# Nanobody interface swaps against a Paenibacillus yanchengensis thioredoxin family protein

Target, a thioredoxin family protein from Paenibacillus yanchengensis: MSVVVLTESNFYSTIGTGVALVDFWAPWCGPCLIQLDVTEELDTEMGDDVVFGKVNIDEELDFVIELGVNAIPTIIIFKNGQPVDTMSGILSKAVLKQKLDSYL

Starting nanobody, numbered sequentially along the chain: EVQLVESGGGLVQPGGSLRLSCAASGGTIRDFILGWFRQAPGKEREFVAAISGAAGKTAYADSVKGRFTISADNSKNTAYLQMNSLKPEDTAVYYCAKWGDRGWGDWGQGTLVTVSS

Computed backbone of the complex, before any changes:
């Protein structure tokens, strides 16, 4: 598995350095499944430079609410543990790759 | 589209308890995240508690932790908010909602809780 399954327990240690993209999703969210496919493709292409993670909001409900996520799909890009971009809705691979490149 | 109907509100003295109900139709509460919010006069609607029907995970606002408990009864397609140790600050109209693809929606009409001597 290339995209990291993130929970409250491994979140900050995983995204704490470098550039990370986190995909917030739920099994009942159809658009989220489309966005997850894009995230998996990006990990294949950029996984040496960017950490890719996913958070299942059903499993991490308290943590997700504490983070301020109020819609899904949501992607948050972190740089050195700090959120630098928060995007809701489906985003293309090209858009996300350009954004990730700008933070590297 | 899910329809949510709140009930169980009323007048209660400080230190008392109430249990609110959120009955769902048009969808199965096991299949989505359900939340309780409240709105006091002149204030914005604020988050109170949430439950994931599938995972059984819960979340609470700091102001209610240890006093309120959210639960669900899948056989009745109903979520509950057990409110203990009530304070005047808990006075508000309480709403339930479903977390959908675009955030919280499918709001109920609300049930009034008044905590007063």
């Amino acid at each position: 598995m290339s995209v990291v399954v993130l929970t409250e327990s491994n979140f900050y240690s995983t995204i704490g350095t470098g550039v990370a993209l986190v995909d917030f999703w739920a099994p009942w969210c159809g658009p989220c499944l489309i966005q997850l496919d894009v995230t998996e493709e990006l990990d294949t292409e950029m996984g040496d430079d960017v950490v890719f993670g996913k958070v299942n909001i059903d499993e991490e409900l308290d943590f997700v609410i504490e983070l301020g996520v109020n819609a899904i799909p949501t992607i948050i890009i972190f740089k050195n543990g700090q959120p630098v971009d928060t995007m809701s809705g489906i985003l293309s691979k090209a858009v996300l790759k350009q954004k990730l490149d700008s933070y590297l | 589209e899910v329809q949510l109907v709140e009930s169980g509100g009323g007048l209660v003295q400080p230190g008392g308890s109430l249990r609110l109900s959120c009955a769902a139709s048009g969808g199965t509460i096991r299949d989505f995240i359900l939340g309780w919010f409240r709105q006091a006069p002149g204030k914005e609607r604020e988050f109170v508690a949430a439950i994931s029907g599938a995972a059984g995970k819960t979340a609470y606002a700091d102001s209610v932790k240890g006093r309120f408990t959210i639960s669900a009864d899948n056989s009745k397609n109903t979520a509950y908010l057990q409110m203990n140790s009530l304070k005047p600050e808990d006075t508000a109209v309480y709403y339930c909602a479903k977390w959908g693809d675009r955030g919280w929606g499918d709001w109920g009409q609300g049930t009034l809780v008044t905590v007063s001597s």

Nothing here is measured in a lab; every structure and every effect is a computed prediction.

## Round 1: I51V/K57R

The I51V/K57R pair in CDR2 is predicted to be harmless. Binder position 51 only grazes target L61 with either side chain. R57 lies against target E59 as lysine does, adding a salt bridge and a hydrogen bond to its backbone. These bring no overall gain, and the starting design remains the reference.

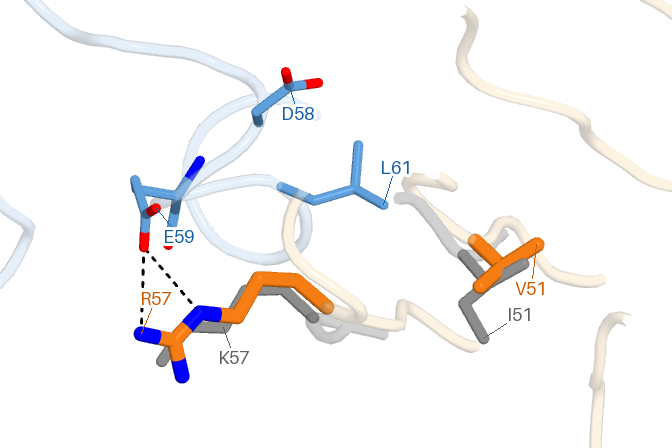
K57R and I51V near target D58, E59 and L61, with old side chains gray, new ones orange and target residues blue. Here and below, any dashes link polar atoms that lie close in one sampled model; the description keeps to bonds found in a majority of the models.

## Round 2: F32N/D101Y/R102Y

With F32N/D101Y/R102Y, the modelled interface improves. In CDR3, Y101 keeps the aspartate's contact with target P31 and also reaches C29; an aromatic ring plausibly suits this nonpolar surface better than a carboxylate. Binder Y102 brushes target A71, and N32 in CDR1 brushes target W28, which phenylalanine does not steadily touch. Binder W99 gains contact with target V64 and a hydrogen bond to the N70 backbone. The credit cannot be divided, and all three swaps enter the reference.

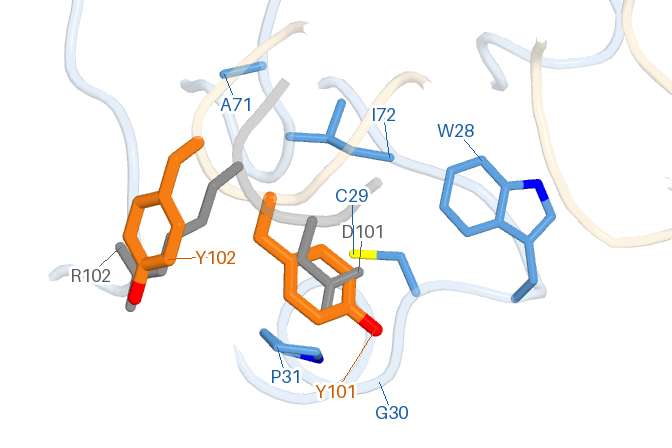
D101Y and R102Y beside target W28, C29, P31, A71 and I72.

## Round 3: D31N/N32E/I33Y

D31N/N32E/I33Y in CDR1 is strongly disfavored by the calculation, which finds no reliable binding arrangement. In the reference, binder D31 and N32 merely skim target W28, whereas I33 nestles against target W28, I57 and L61. Tyrosine may be too bulky for that hydrophobic patch, though the other swaps could contribute. The variant is dropped.

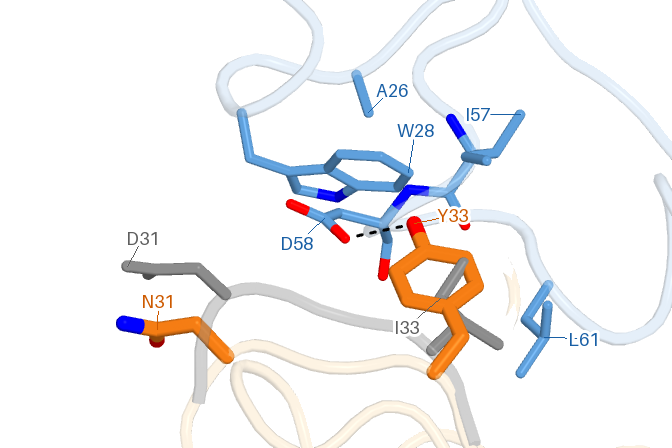
I33Y and D31N with target W28, I57, D58 and L61.

## Round 4: I33V/K57Y

I33V/K57Y is far less likely to bind, by the model, and its placement on the target is uncertain. Valine could underfill the space that binder I33 occupies among target W28, I57 and L61, while Y57 removes a positive charge beside target E59. Either could explain the loss, and neither is kept.

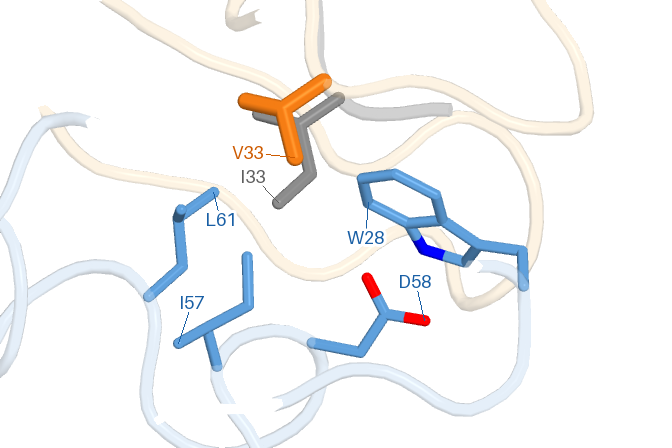
I33V amid target W28, I57, D58 and L61.

## Round 5: D31Y/Y102F/G103N

The D31Y/Y102F/G103N variant is a poorer predicted binder than the reference. Binder Y31 stays marginal to target W28, as N103 does to target N70 and A71. F102 skims more of the target, including I72 and G89, without settling on it, and binder Y101 gains a backbone hydrogen bond with target I72. The contacts do not explain the decline. The reference stands.

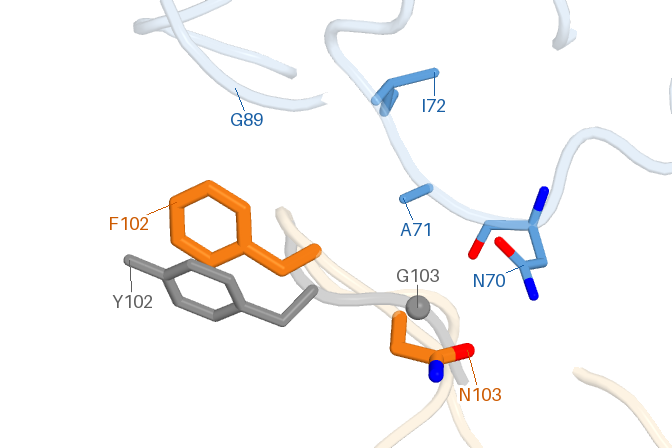
Y102F and G103N near target N70, A71, I72 and G89.

## Round 6: S52Y/A55N

S52Y/A55N is predicted to be very harmful, and the model cannot place the nanobody with confidence. Both original CDR2 residues sit against target D58, with S52 hydrogen-bonding to it. A tyrosine probably cannot fit where the small serine hydroxyl does, although the effect of A55N is not separated. Both swaps are discarded.

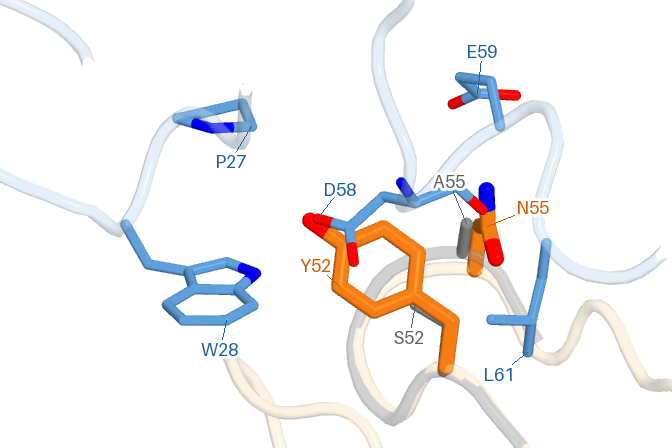
S52Y and A55N, laid onto the earlier design's pose, near target W28, D58, E59 and L61.

## Round 7: I51T/Y101W/G103D

The modelled interface deteriorates sharply with I51T/Y101W/G103D. Binder W101 retains target P31 but loses C29, while T51 and D103 remain peripheral. Binder S52 trades its hydrogen bond with the target D58 side chain for one to the backbone. Binder W99 leaves target L61 and V64 for W28, and binder Y102 gains a backbone bond with target I72. These scattered changes suggest that the nanobody sits differently, and the variant is set aside.

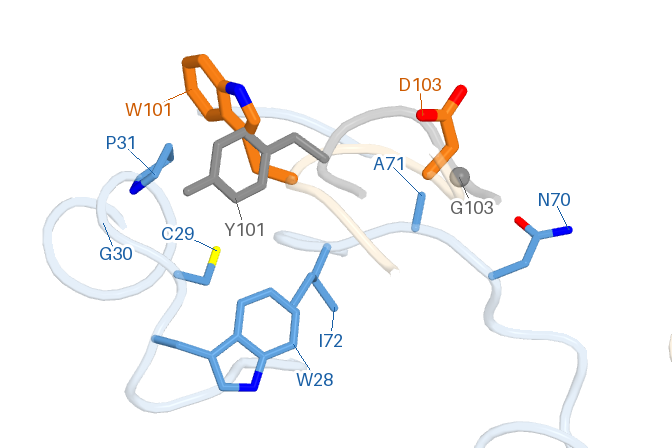
Y101W and G103D with target W28, C29, P31, N70, A71 and I72.

## Round 8: A54D

A54D alone is disfavored by the calculation. The CDR2 alanine lightly touches target D58, but the aspartate makes no lasting contact. Binder S52 also loses its hydrogen bond to target D58, and binder W99 loses target I65. Repulsion between neighboring carboxylates is a likely cause, so the reference keeps alanine.

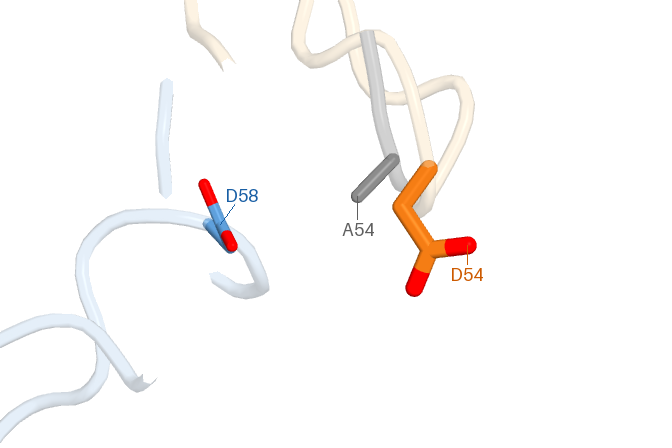
A54D next to target D58.

## Round 9: T58A

T58A leaves predicted binding about the same. This CDR2 threonine only brushes target L61 and D62, and alanine still brushes D62. Binder K57 gains a hydrogen bond to the target E59 backbone. The threonine side chain appears to contribute little, and the swap is not carried forward.

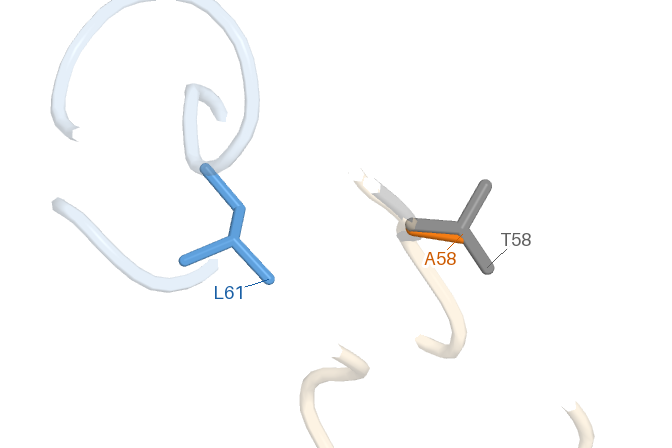
T58A beside target L61.

## Round 10: A55V/A59K/Y102R

A55V/A59K/Y102R is predicted to be harmful. Binder A59 rests on target L61 and D62 in a helix; lysine forms a salt bridge with D62 and reaches I65, but gives up L61. Binder V55 still meets target D58, and R102 grazes target A71 as tyrosine does. Losing the close fit at L61 or undoing an adopted swap at binder position 102 may outweigh the new charge pair. The reference is unchanged.

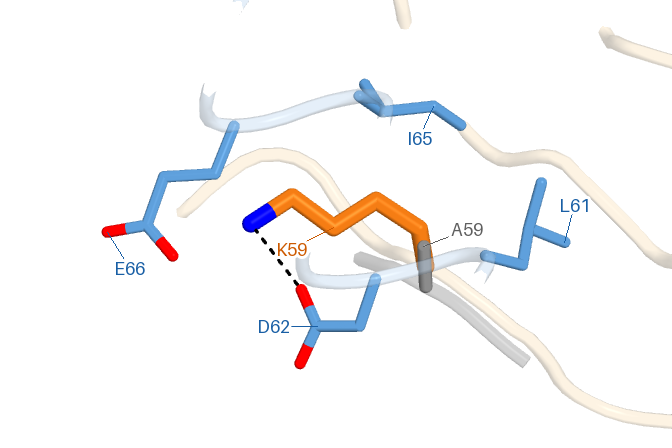
A59K against target L61, D62, I65 and E66.

## Round 11: A55Y/W99F

By the model, A55Y/W99F is less likely to bind. Binder W99 in CDR3 spans target I57, L61, V64, I65 and V69 to A71, and hydrogen-bonds to the N70 backbone. Phenylalanine keeps target I57, N70 and A71 and adds I72, but loses the rest, including the hydrogen bond. Binder Y55 extends from target D58 to E59. The cost cannot be assigned to either swap, and neither is retained.

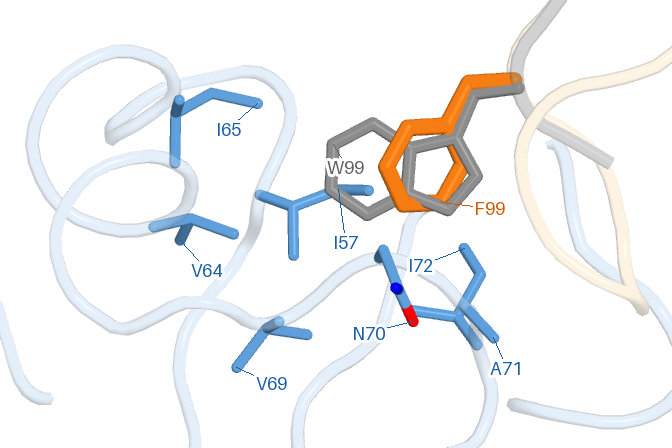
W99F among target I57, V64, I65, V69, N70, A71 and I72.

## Round 12: D31P/W99M

D31P/W99M is favored by the calculation. Binder P31 rests on target W28, which aspartate only skims. M99 touches just target N70 and A71, giving up the tryptophan's wider reach and hydrogen bond. However, binder G100 now forms a backbone hydrogen bond with target I72, binder A59 reaches target I65, and binder K57 bonds to the target E59 backbone. Flexible methionine may let CDR3 settle in a way that the rigid rings of tryptophan and phenylalanine do not. This variant becomes the reference.

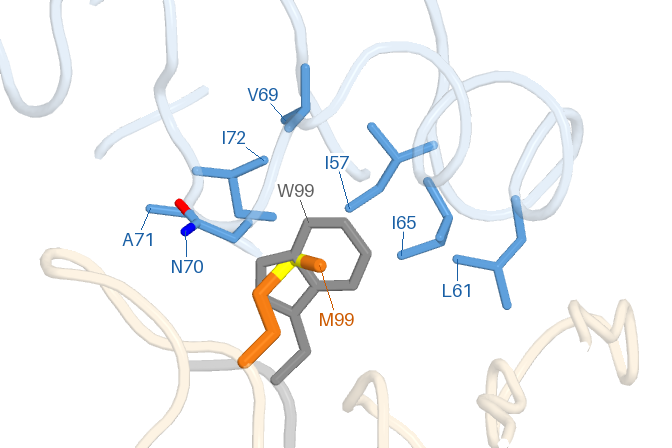
W99M with target I57, L61, I65, V69, N70, A71 and I72.

## Round 13: P31V/I51G/G103T

P31V/I51G/G103T is a much poorer predicted binder, with no dependable model of the complex. Binder P31 lies on target W28 in the reference, but I51 and G103 have only slight contacts. Removing a glycine from CDR3 or the isoleucine supporting CDR2 could distort those loops, though the contacts cannot show this. None of the swaps is adopted.

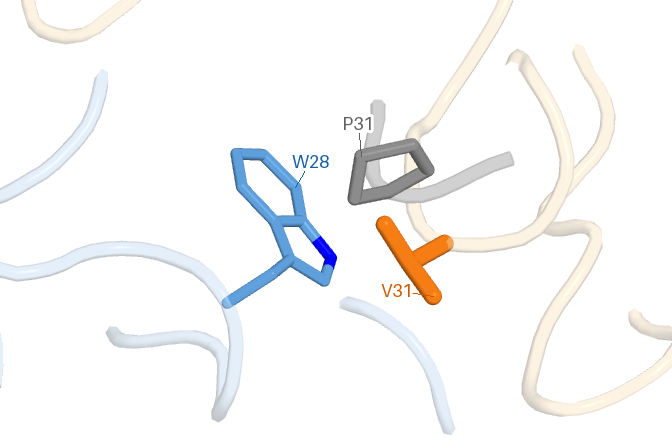
P31V beside target W28.

## Round 14: A55L

A55L is predicted to be harmless. Binder L55 keeps the alanine's contact with target D58 and extends to E59, while binder K57 stops packing against E59. One contact seems to replace another, so this position has room for leucine without benefiting from it. The reference retains alanine.

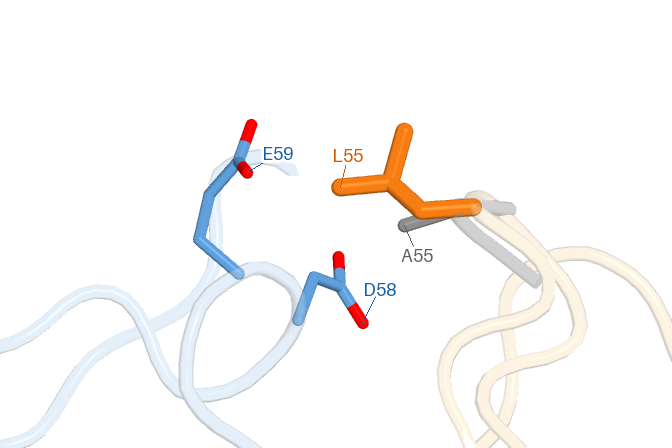
A55L near target D58 and E59.

## Round 15: S52T/A55L/K57T

With S52T/A55L/K57T, the modelled interface deteriorates greatly. Binder T52 touches target D58 and L61 but lacks the serine's hydrogen bond. T57 bonds to the target D58 backbone and meets L61, forfeiting the lysine's salt bridge and backbone bond with target E59. L55 stays on target D58. The binder also loses its A59 contact with target I65 and its G100 bond with target I72. Since A55L alone is neutral, one or both threonines are the likely cause. The variant is dropped.

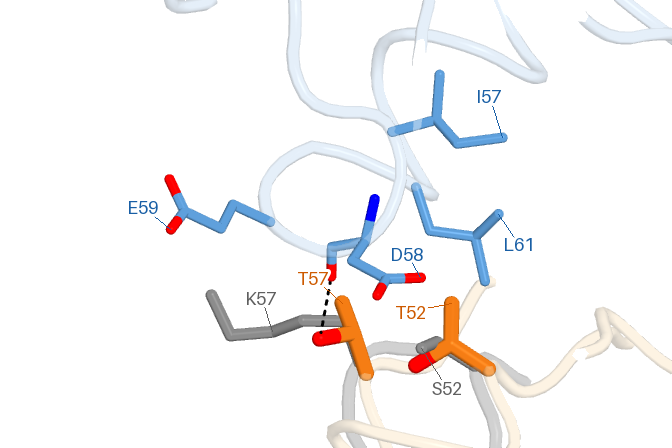
K57T and S52T with target I57, D58, E59 and L61.

## Round 16: P31D

P31D, which restores the starting residue, is predicted to be helpful. Aspartate lies against target W28 just as proline does, and binder Y102 gains contact with target S88 in a strand. The local contacts do not explain the gain. This variant becomes the reference. It differs from the round 2 design only by W99M, so methionine, rather than proline, appears to account for the improvement in round 12.

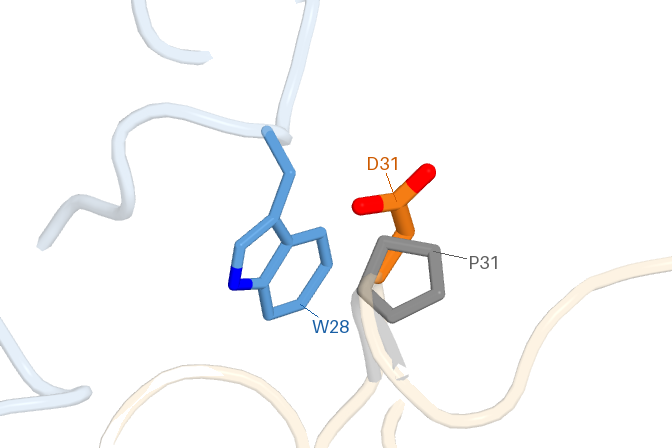
P31D against target W28.

## The resulting design

The round 16 design is the best overall. It carries F32N/W99M/D101Y/R102Y, has a confidently modelled interface, and is a far better predicted binder than the starting nanobody.

Final sequence: EVQLVESGGGLVQPGGSLRLSCAASGGTIRDNILGWFRQAPGKEREFVAAISGAAGKTAYADSVKGRFTISADNSKNTAYLQMNSLKPEDTAVYYCAKMGYYGWGDWGQGTLVTVSS

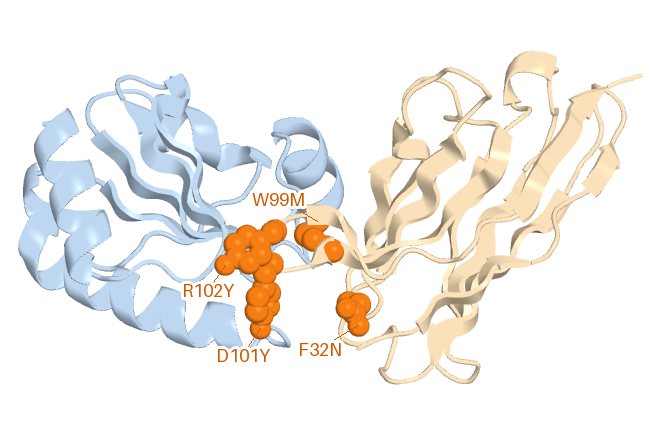
The final complex, with the target pale blue, the binder pale orange and side chains that differ from the start as orange spheres.

## What this target wants from a binder

On the hydrophobic surface, the predictions favor binder I33 against target W28, I57 and L61, with small A59 and framework F47 on the helix bearing target I65. Variants with a larger or smaller residue at binder position 33 fare very badly, though always alongside other swaps. Beside target W28, aspartate is preferred to proline at binder position 31.

At the acidic target D58 and E59, the calculation favors a small hydrogen-bond donor, binder S52, and a long positive side chain at binder position 57, where lysine or arginine serves. Binder positions 55 and 58 tolerate leucine and alanine, respectively.

In CDR3, the model prefers flexible, nonpolar M99 along target N70 to I72, with the G100 backbone bonded to target I72. Binder Y101 covers target P31 and Y102 lies on target S88 and G89, although their benefit is seen only together with F32N.

The predictions argue against an acidic residue at binder position 54 and, less directly, against enlarging binder S52, removing the charge at position 57 or replacing G103. They also give no reason to pursue extra contacts for their own sake, since added salt bridges bring no net gain in the variants tried and methionine outperforms a tryptophan that touches more of the target.